# A minibinder for a CheB-type methylesterase domain

The target was a CheB-type methylesterase domain-containing protein from Spirochaetota.

Target sequence: MKYDFVSIILTAGGPKALYQIIDQFEPDFPLPVLFLSSLPPTFDDMFVQIVSEKSQLPISVVEHKTFLKREMLVSKAGYYFQVSKNKELNIKKIEPDKCFINEFIKDSYSNNLNFITIILAGMLISDQILEACSFLKEKNYPILVQDIYSNPNIQLQYEDSLPAKIIENNSYTHKIPLEKIVPALNQLIL

Starting binder sequence: MKYENIEELKKSLRKQIDLLEKFLKRMEKDENVDEEALDFIFELLEQKKKEVEEELKNDPSFQEFLERVNELLELYREIRRRARRRRR

The two are predicted to dock like this:
């Protein structure tokens, strides 16, 4: 199966996990990588500078309509991504009463896009994420969840986390230790 | 992170610690601190502290790196205390 992009779900706490693995993405990584994050307004500049120092791929904040391209992309604070059927990348304002991650997933599916979802350690911000992941699994979309239980030194607060709930609900296709997520991703897209 | 030698690791650590310091000092000057950004900085400082403790414990520069990271953690705590007082 040929994939259009990789999405990485980043909730509160997730940037720490991303930082640990970001340098494993080789410069020739073949797909766009979209960060699904509700970054604070002051975070865009800081996130890009700190993670970019370690990343081998360019990381850009998307402030207006563009196209999917082979780099790492994060929406400006307060906005989330919308990918059209012709692979234009739009940004839409986050609505307070909706889970933007669920909206992104449903929109991308209805636009016939093929994508991989990566779930890193972070807070569960809405049960709708769990529903969206179950939907993707039912449709045979890959979902790579960080196996937070593979490290005996991980603090118990991960038990209330998004990965913990995804694992508990069996709403994933691959459960993978953090340091092996990018290698597994590379195998999947071959 | 895997580095081929200790000097490359120290160079990378210094660059990252410099960035963390830059953003903490910017936040120190702000009246309304973004607490989620502050938490991200804290998490990275904790990661750098672990990396220093695990990778540099036998290197002559160990105490210098550890002291610098601990100084930045103290700056973080001061910023956090100020943010809590302003919310109340």
């Amino acid at each position: 199966m040929k994939y259009d992009f990789v999405s990485i779900i980043l909730t509160a706490g997730g940037p720490k996990a991303l930082y640990q693995i970001i340098d494993q993405f080789e410069p020739d990584f073949p797909l766009p990588v979209l960060f699904l994050s509700s970054l604070p307004p002051t975070f865009d500049d800081m996130f890009v500078q700190i993670v970019s120092e370690k990343s081998q791929l360019p990381i850009s904040v998307v402030e207006h309509k563009t196209f999917l391209k082979r780099e790492m992309l994060v929406s400006k604070a307060g906005y989330y991504f919308q990918v059209s059927k012709n692979k234009e990348l739009n940004i839409k304002k986050i609505e307070p009463d909706k889970c933007f991650i669920n909206e992104f997933i449903k929109d991308s599916y209805s636009n016939n896009l093929n994508f991989i979802t990566i779930i890193l350690a972070g807070m569960l911000i809405s049960d709708q994420i769990l529903e969206a992941c179950s939907f993707l699994k039912e449709k045979n979309y890959p979902i790579l969840v960080q196996d937070i239980y593979s490290n005996p030194n991980i603090q118990l607060q991960y038990e209330d986390s998004l990965p913990a709930k995804i694992i508990e609900n069996n709403s994933y296709t691959h459960k993978i230790p953090l340091e092996k997520i990018v290698p597994a991703l590379n195998q999947l897209i071959l | 992170m895997k580095y081929e030698n200790i000097e490359e690791l120290k160079k990378s650590l210094r660059k990252q610690i410099d960035l963390l310091e830059k953003f903490l000092k910017r936040m120190e000057k702000d009246e309304n601190v973004d607490e989620e950004a502050l938490d991200f900085i804290f998490e990275l400082l904790e990661q750098k502290k672990k990396e220093v403790e695990e990778e540099l414990k036998n290197d002559p520069s160990f105490q210098e790196f550890l002291e610098r990271v601990n100084e930045l953690l103290e700056l973080y705590r001061e910023i956090r205390r100020r943010a809590r007082r302003r919310r109340r």

Every complex here was modeled, so the structures and binding outcomes are predictions rather than measurements.

## The hydrophobic face and its rim

Let's begin with F23L+L44R. The binder's Phe23, on its first helix, lay against the target's Met46, Gln49 and Ile50, while Leu44, on its second, rested on Tyr19 and Ile50. The pair was predicted to be very harmful. No reliable bound arrangement emerged, so there were no new contacts to inspect. Shrinking one greasy side chain and putting a charge in place of another probably undermined the hydrophobic interface, though we can't apportion the blame.

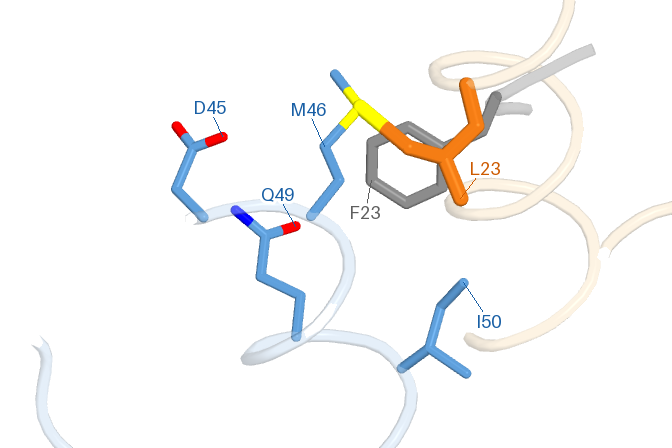
F23L near the target's Asp45, Met46, Gln49 and Ile50, with the old side chain in gray, the new one in orange and target residues in blue. Dashes in these pictures mark polar contacts in a single prediction; the discussion ignores those that don't recur across predictions.

Next came E36D, on the binder's second helix, where Glu36 only grazed the target's Pro40. This was predicted to be harmless, with no real gain. The shorter aspartate brushed the target's Phe43 instead, and the binder's Gln16 lost several contacts. Trading one acid for another at the rim apparently mattered little. The starting binder remained the current lead.

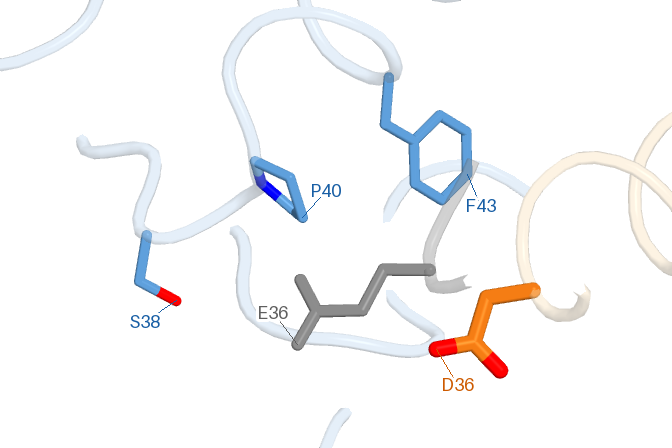
E36D beside the target's Ser38, Pro40 and Phe43.

Farther along that helix, E43N replaced a glutamate that leaned on the target's Lys16. The prediction was essentially unchanged. Asparagine kept that contact, although a salt bridge and some hydrogen bonds disappeared elsewhere. You might expect an acid beside a lysine to matter, but its charge seemed dispensable. The change was not kept.

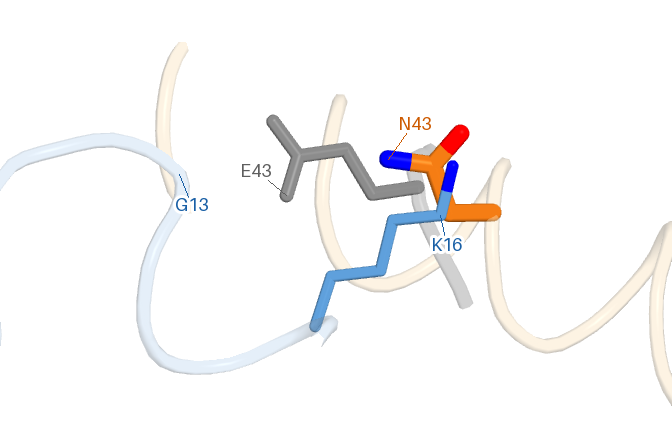
E43N with the target's Gly13 and Lys16.

E43F replaced the same glutamate, still resting against the target's Lys16, with an aromatic ring. This change was predicted to be helpful, and it entered the current lead. The binder's new Phe43 reached the target's Tyr19 and Gln20 as well as Lys16, while the binder's Gln16 lost some contacts. A ring can cover a lysine's hydrocarbon stem and nestle against a tyrosine, so broader packing probably supplied what asparagine had not.

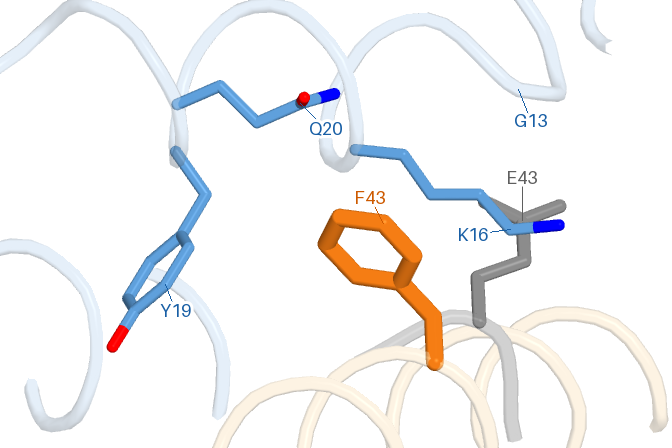
E43F among the target's Gly13, Lys16, Tyr19 and Gln20.

## Around the target's Tyr19 and Ile50

Now take M1K+Q16M. The binder's Met1, at the chain's tip, had no lasting contact, and Gln16, on the first helix, hydrogen-bonded to the target's Tyr19. Together the changes were predicted to be helpful, and both were carried forward. Lys1 formed a backbone hydrogen bond with the target's Asp23, and Met16 settled against Ile50 and Glu53. A flexible, nonpolar methionine plausibly suited the surface around Ile50, but neither change was tried alone, so neither can claim the credit.

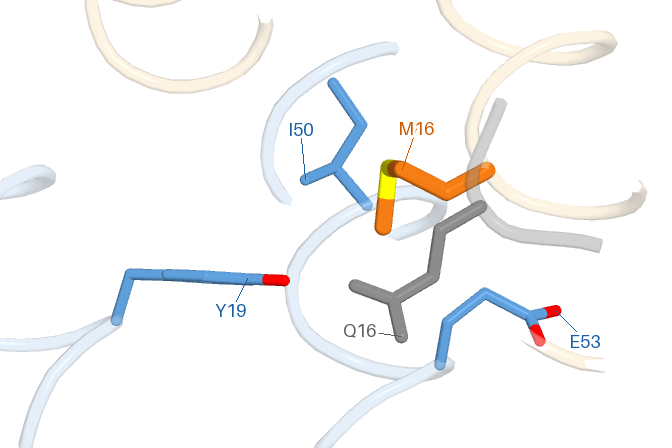
Q16M near the target's Tyr19, Ile50 and Glu53.

L20M+Q47S altered one position on each binder helix. Leu20 had only skimmed the target's Ile50, and Gln47 its Tyr19. The design came out as harmless in the prediction, and the current lead stayed. Neither replacement held a contact with the target, while the binder's Lys15, Leu19 and Phe43 gained some. Presumably there had been little to lose.

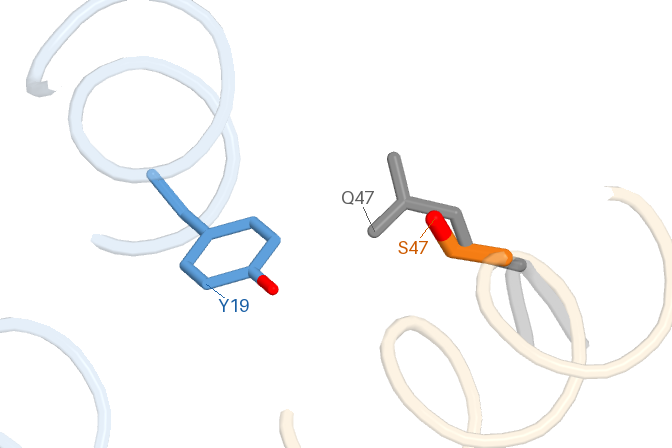
Q47S beside the target's Tyr19.

With A37F, a large ring replaced a small second-helix residue that sat against the target's Phe43. The predicted effect was harmful, and the change was dropped. The ring did reach the target's Phe43, Met46 and Ile50, but look at what else happened. The binder's Phe40 lost the target's Phe43, Ile41 lost Met46, and Lys22 lost its hydrogen bond to Gln49. The added bulk probably displaced neighbors that already fitted well.

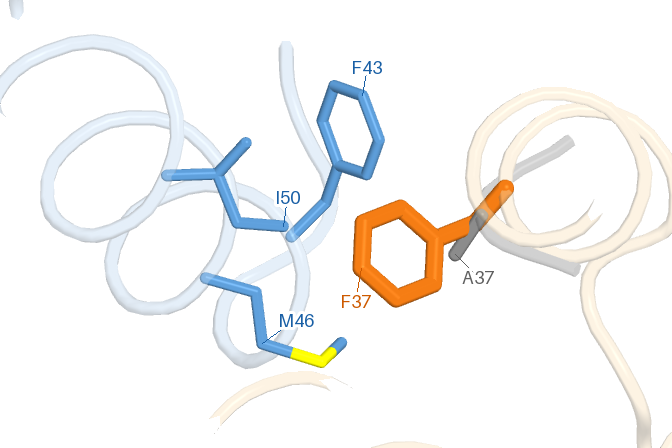
A37F with the target's Phe43, Met46 and Ile50.

## The connecting loop and the helix faces

In the loop between the binder's first two helices, D34N removed the charge from an aspartate lying against the target's Pro40. It was predicted to be harmless but no improvement, and was left behind. Asparagine made only glancing contact with the proline, which suggests that little depended on this spot.

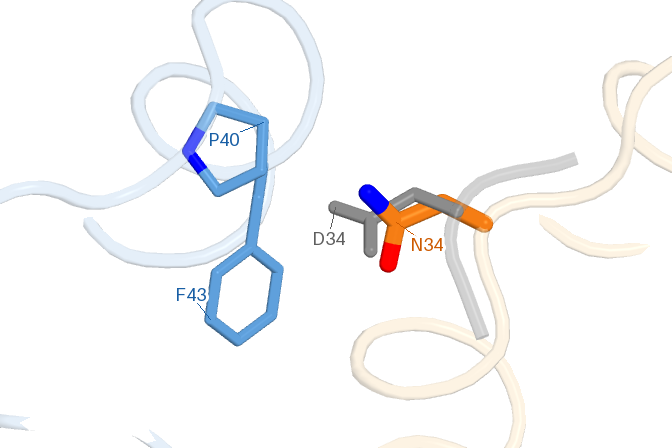
D34N near the target's Pro40 and Phe43.

K15R lengthened a first-helix side chain that, in the current lead, just brushed the target's Glu53. The prediction again showed no appreciable change. Arginine lay against Glu53 and formed a salt bridge with it. Why no benefit? Perhaps because an ion pair near water gains little over its separately solvated partners. Lysine stayed.

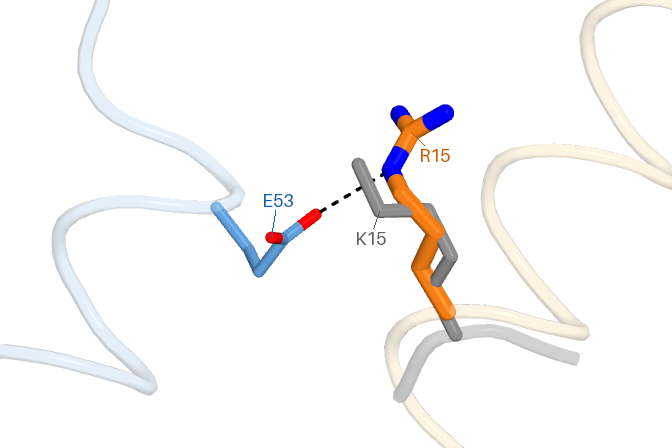
K15R beside the target's Glu53.

That brings us to L44F, at the binder leucine resting on the target's Tyr19 and Ile50. This design was predicted to be very harmful to binding, and it was set aside. Phenylalanine touched the same target residues, and a few contacts appeared elsewhere. However, the binder's Met16 lost Glu53, its Phe40 lost Tyr19, and its Phe43 lost Gln20. The ring was probably too large for the space and disturbed the packing around it.

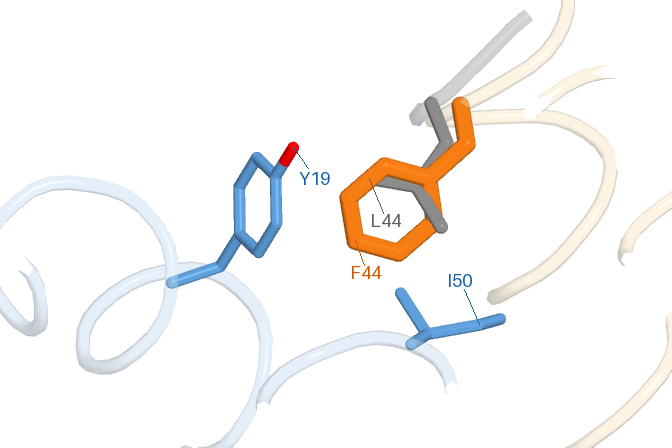
L44F against the target's Tyr19 and Ile50.

On the binder's first helix, K22Y replaced a lysine that hydrogen-bonded to the target's Gln49. The change was predicted to be harmful and was not adopted. Tyrosine found no stable partner on the target. It can form hydrogen bonds too, but its rigid ring likely could not follow the path of the flexible lysine.

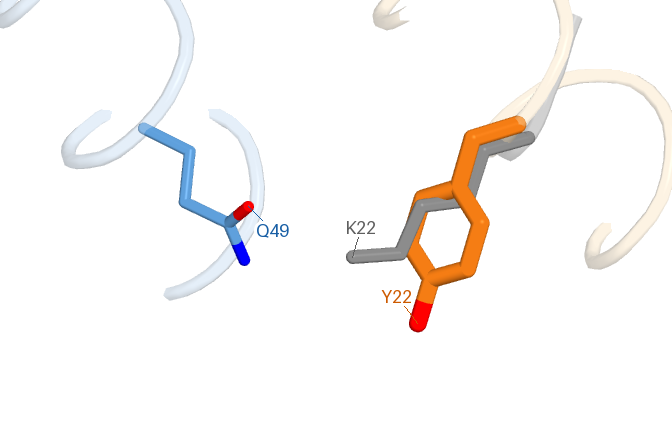
K22Y near the target's Gln49.

Then came F23E+A37L. The binder's Phe23 covered the target's Met46, Gln49 and Ile50, and Ala37 met the target's Phe43. This combination was predicted to be severely harmful, so the current lead stood. Glu23 retained only Met46, while Leu37 touched the target's Phe43 and Met46. The binder also lost the hydrogen bond from Lys22 to Gln49 and the salt bridge from Arg26 to Asp45. An acid on a greasy patch near the target's Asp45 could explain this, as could crowding at binder position 37, and the design couldn't separate them.

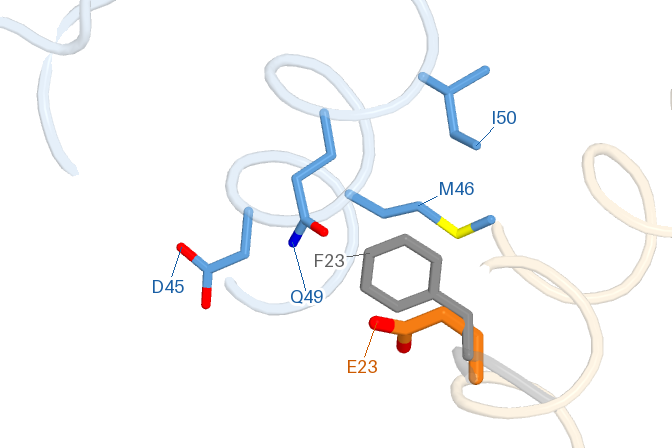
F23E with the target's Asp45, Met46, Gln49 and Ile50.

L44V shortened the binder's leucine against the target's Tyr19 and Ile50. Here the predicted effect was helpful, and valine joined the current lead. It kept both contacts. Meanwhile the binder's Lys15 gained contact with Glu53, Leu20 with Ile50, and Phe43 with Tyr19, although Asp34 eased away from Pro40. A compact hydrophobic residue may have let the surfaces settle closer, which would also fit the poor predictions with phenylalanine and, in its pair, arginine.

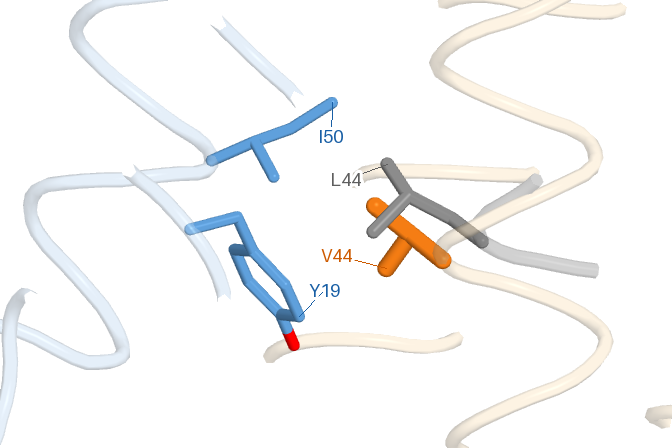
L44V against the target's Tyr19 and Ile50.

## The periphery

K10R+E55G changed one residue on each of the binder's first two helices, neither in sustained contact with the target. The pair was predicted to be harmless, with no advantage, and was not retained. The new residues also stayed clear of the target, and the binder's Leu20 lost its contact with Ile50. Their distance from the interface probably explained the indifference, even with a glycine, which tends to weaken helices.

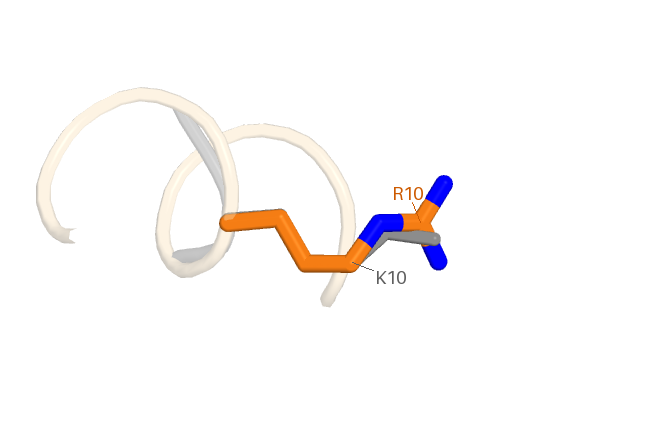
K10R, with no target residue close enough to be drawn.

In L20V+D34H, the binder's Leu20 had been resting on the target's Ile50, and the loop's Asp34 lightly touching the target's Pro40 and Phe43. Predicted binding stayed about level, so this design also counted as harmless and was not kept. Val20 fell out of contact, His34 lay against Pro40, and the binder's Ala37 lost Met46. Either these contacts were minor or the gain offset the losses.

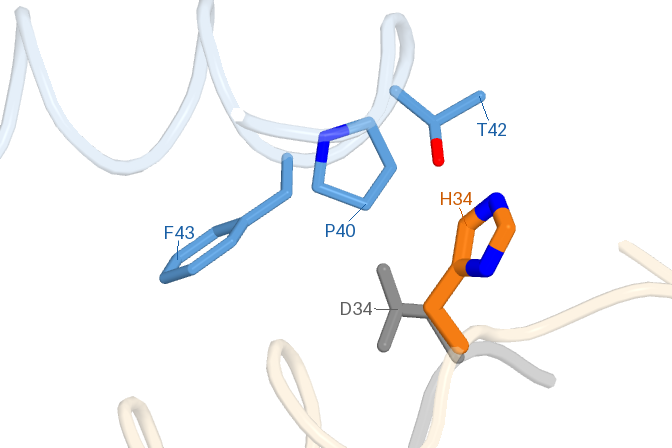
D34H near the target's Pro40, Thr42 and Phe43.

## What this target wants from a binder

The best design carried M1K+Q16M+E43F+L44V. It was predicted to bind far better than the start, with a confidently modeled interface.

Final binder sequence: KKYENIEELKKSLRKMIDLLEKFLKRMEKDENVDEEALDFIFFVLEQKKKEVEEELKNDPSFQEFLERVNELLELYREIRRRARRRRR

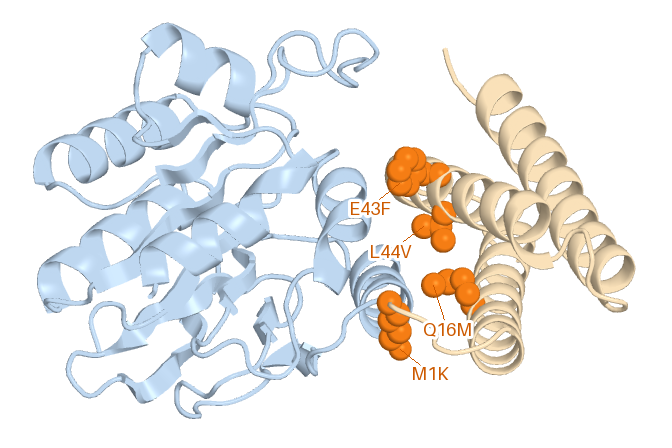
The whole final complex, with the target in pale blue, the binder in pale orange and side chains that differ from the start as orange spheres.

The predictions favored a well-fitted hydrophobic face over the target's Tyr19, Phe43, Met46 and Ile50. On the binder's first helix, Met16, Leu19, Leu20 and Phe23 converged on Ile50. Methionine at 16 was favored only in company with Lys1, and both designs that replaced Phe23 fared very badly, though each carried a second change.

On the binder's second helix, the predictions favored a small residue at 37, an aromatic ring at 43 spanning the target's Lys16, Tyr19 and Gln20, and a compact hydrophobic residue at 44. The binder's Phe40 and Ile41 supplied further packing but were never varied.

At the rim, the binder's Arg26 paired with the target's Asp45. Lysine was preferred to tyrosine at binder position 22, although its hydrogen bond was not evident in the final model. The substitutions tried at 15, 34 and 36 made little difference.

What should you avoid? The predictions argued against bulky rings at binder positions 37 and 44 and, less certainly, against charges at 23 and 44. Added contacts were a poor guide whenever the neighboring residues lost theirs.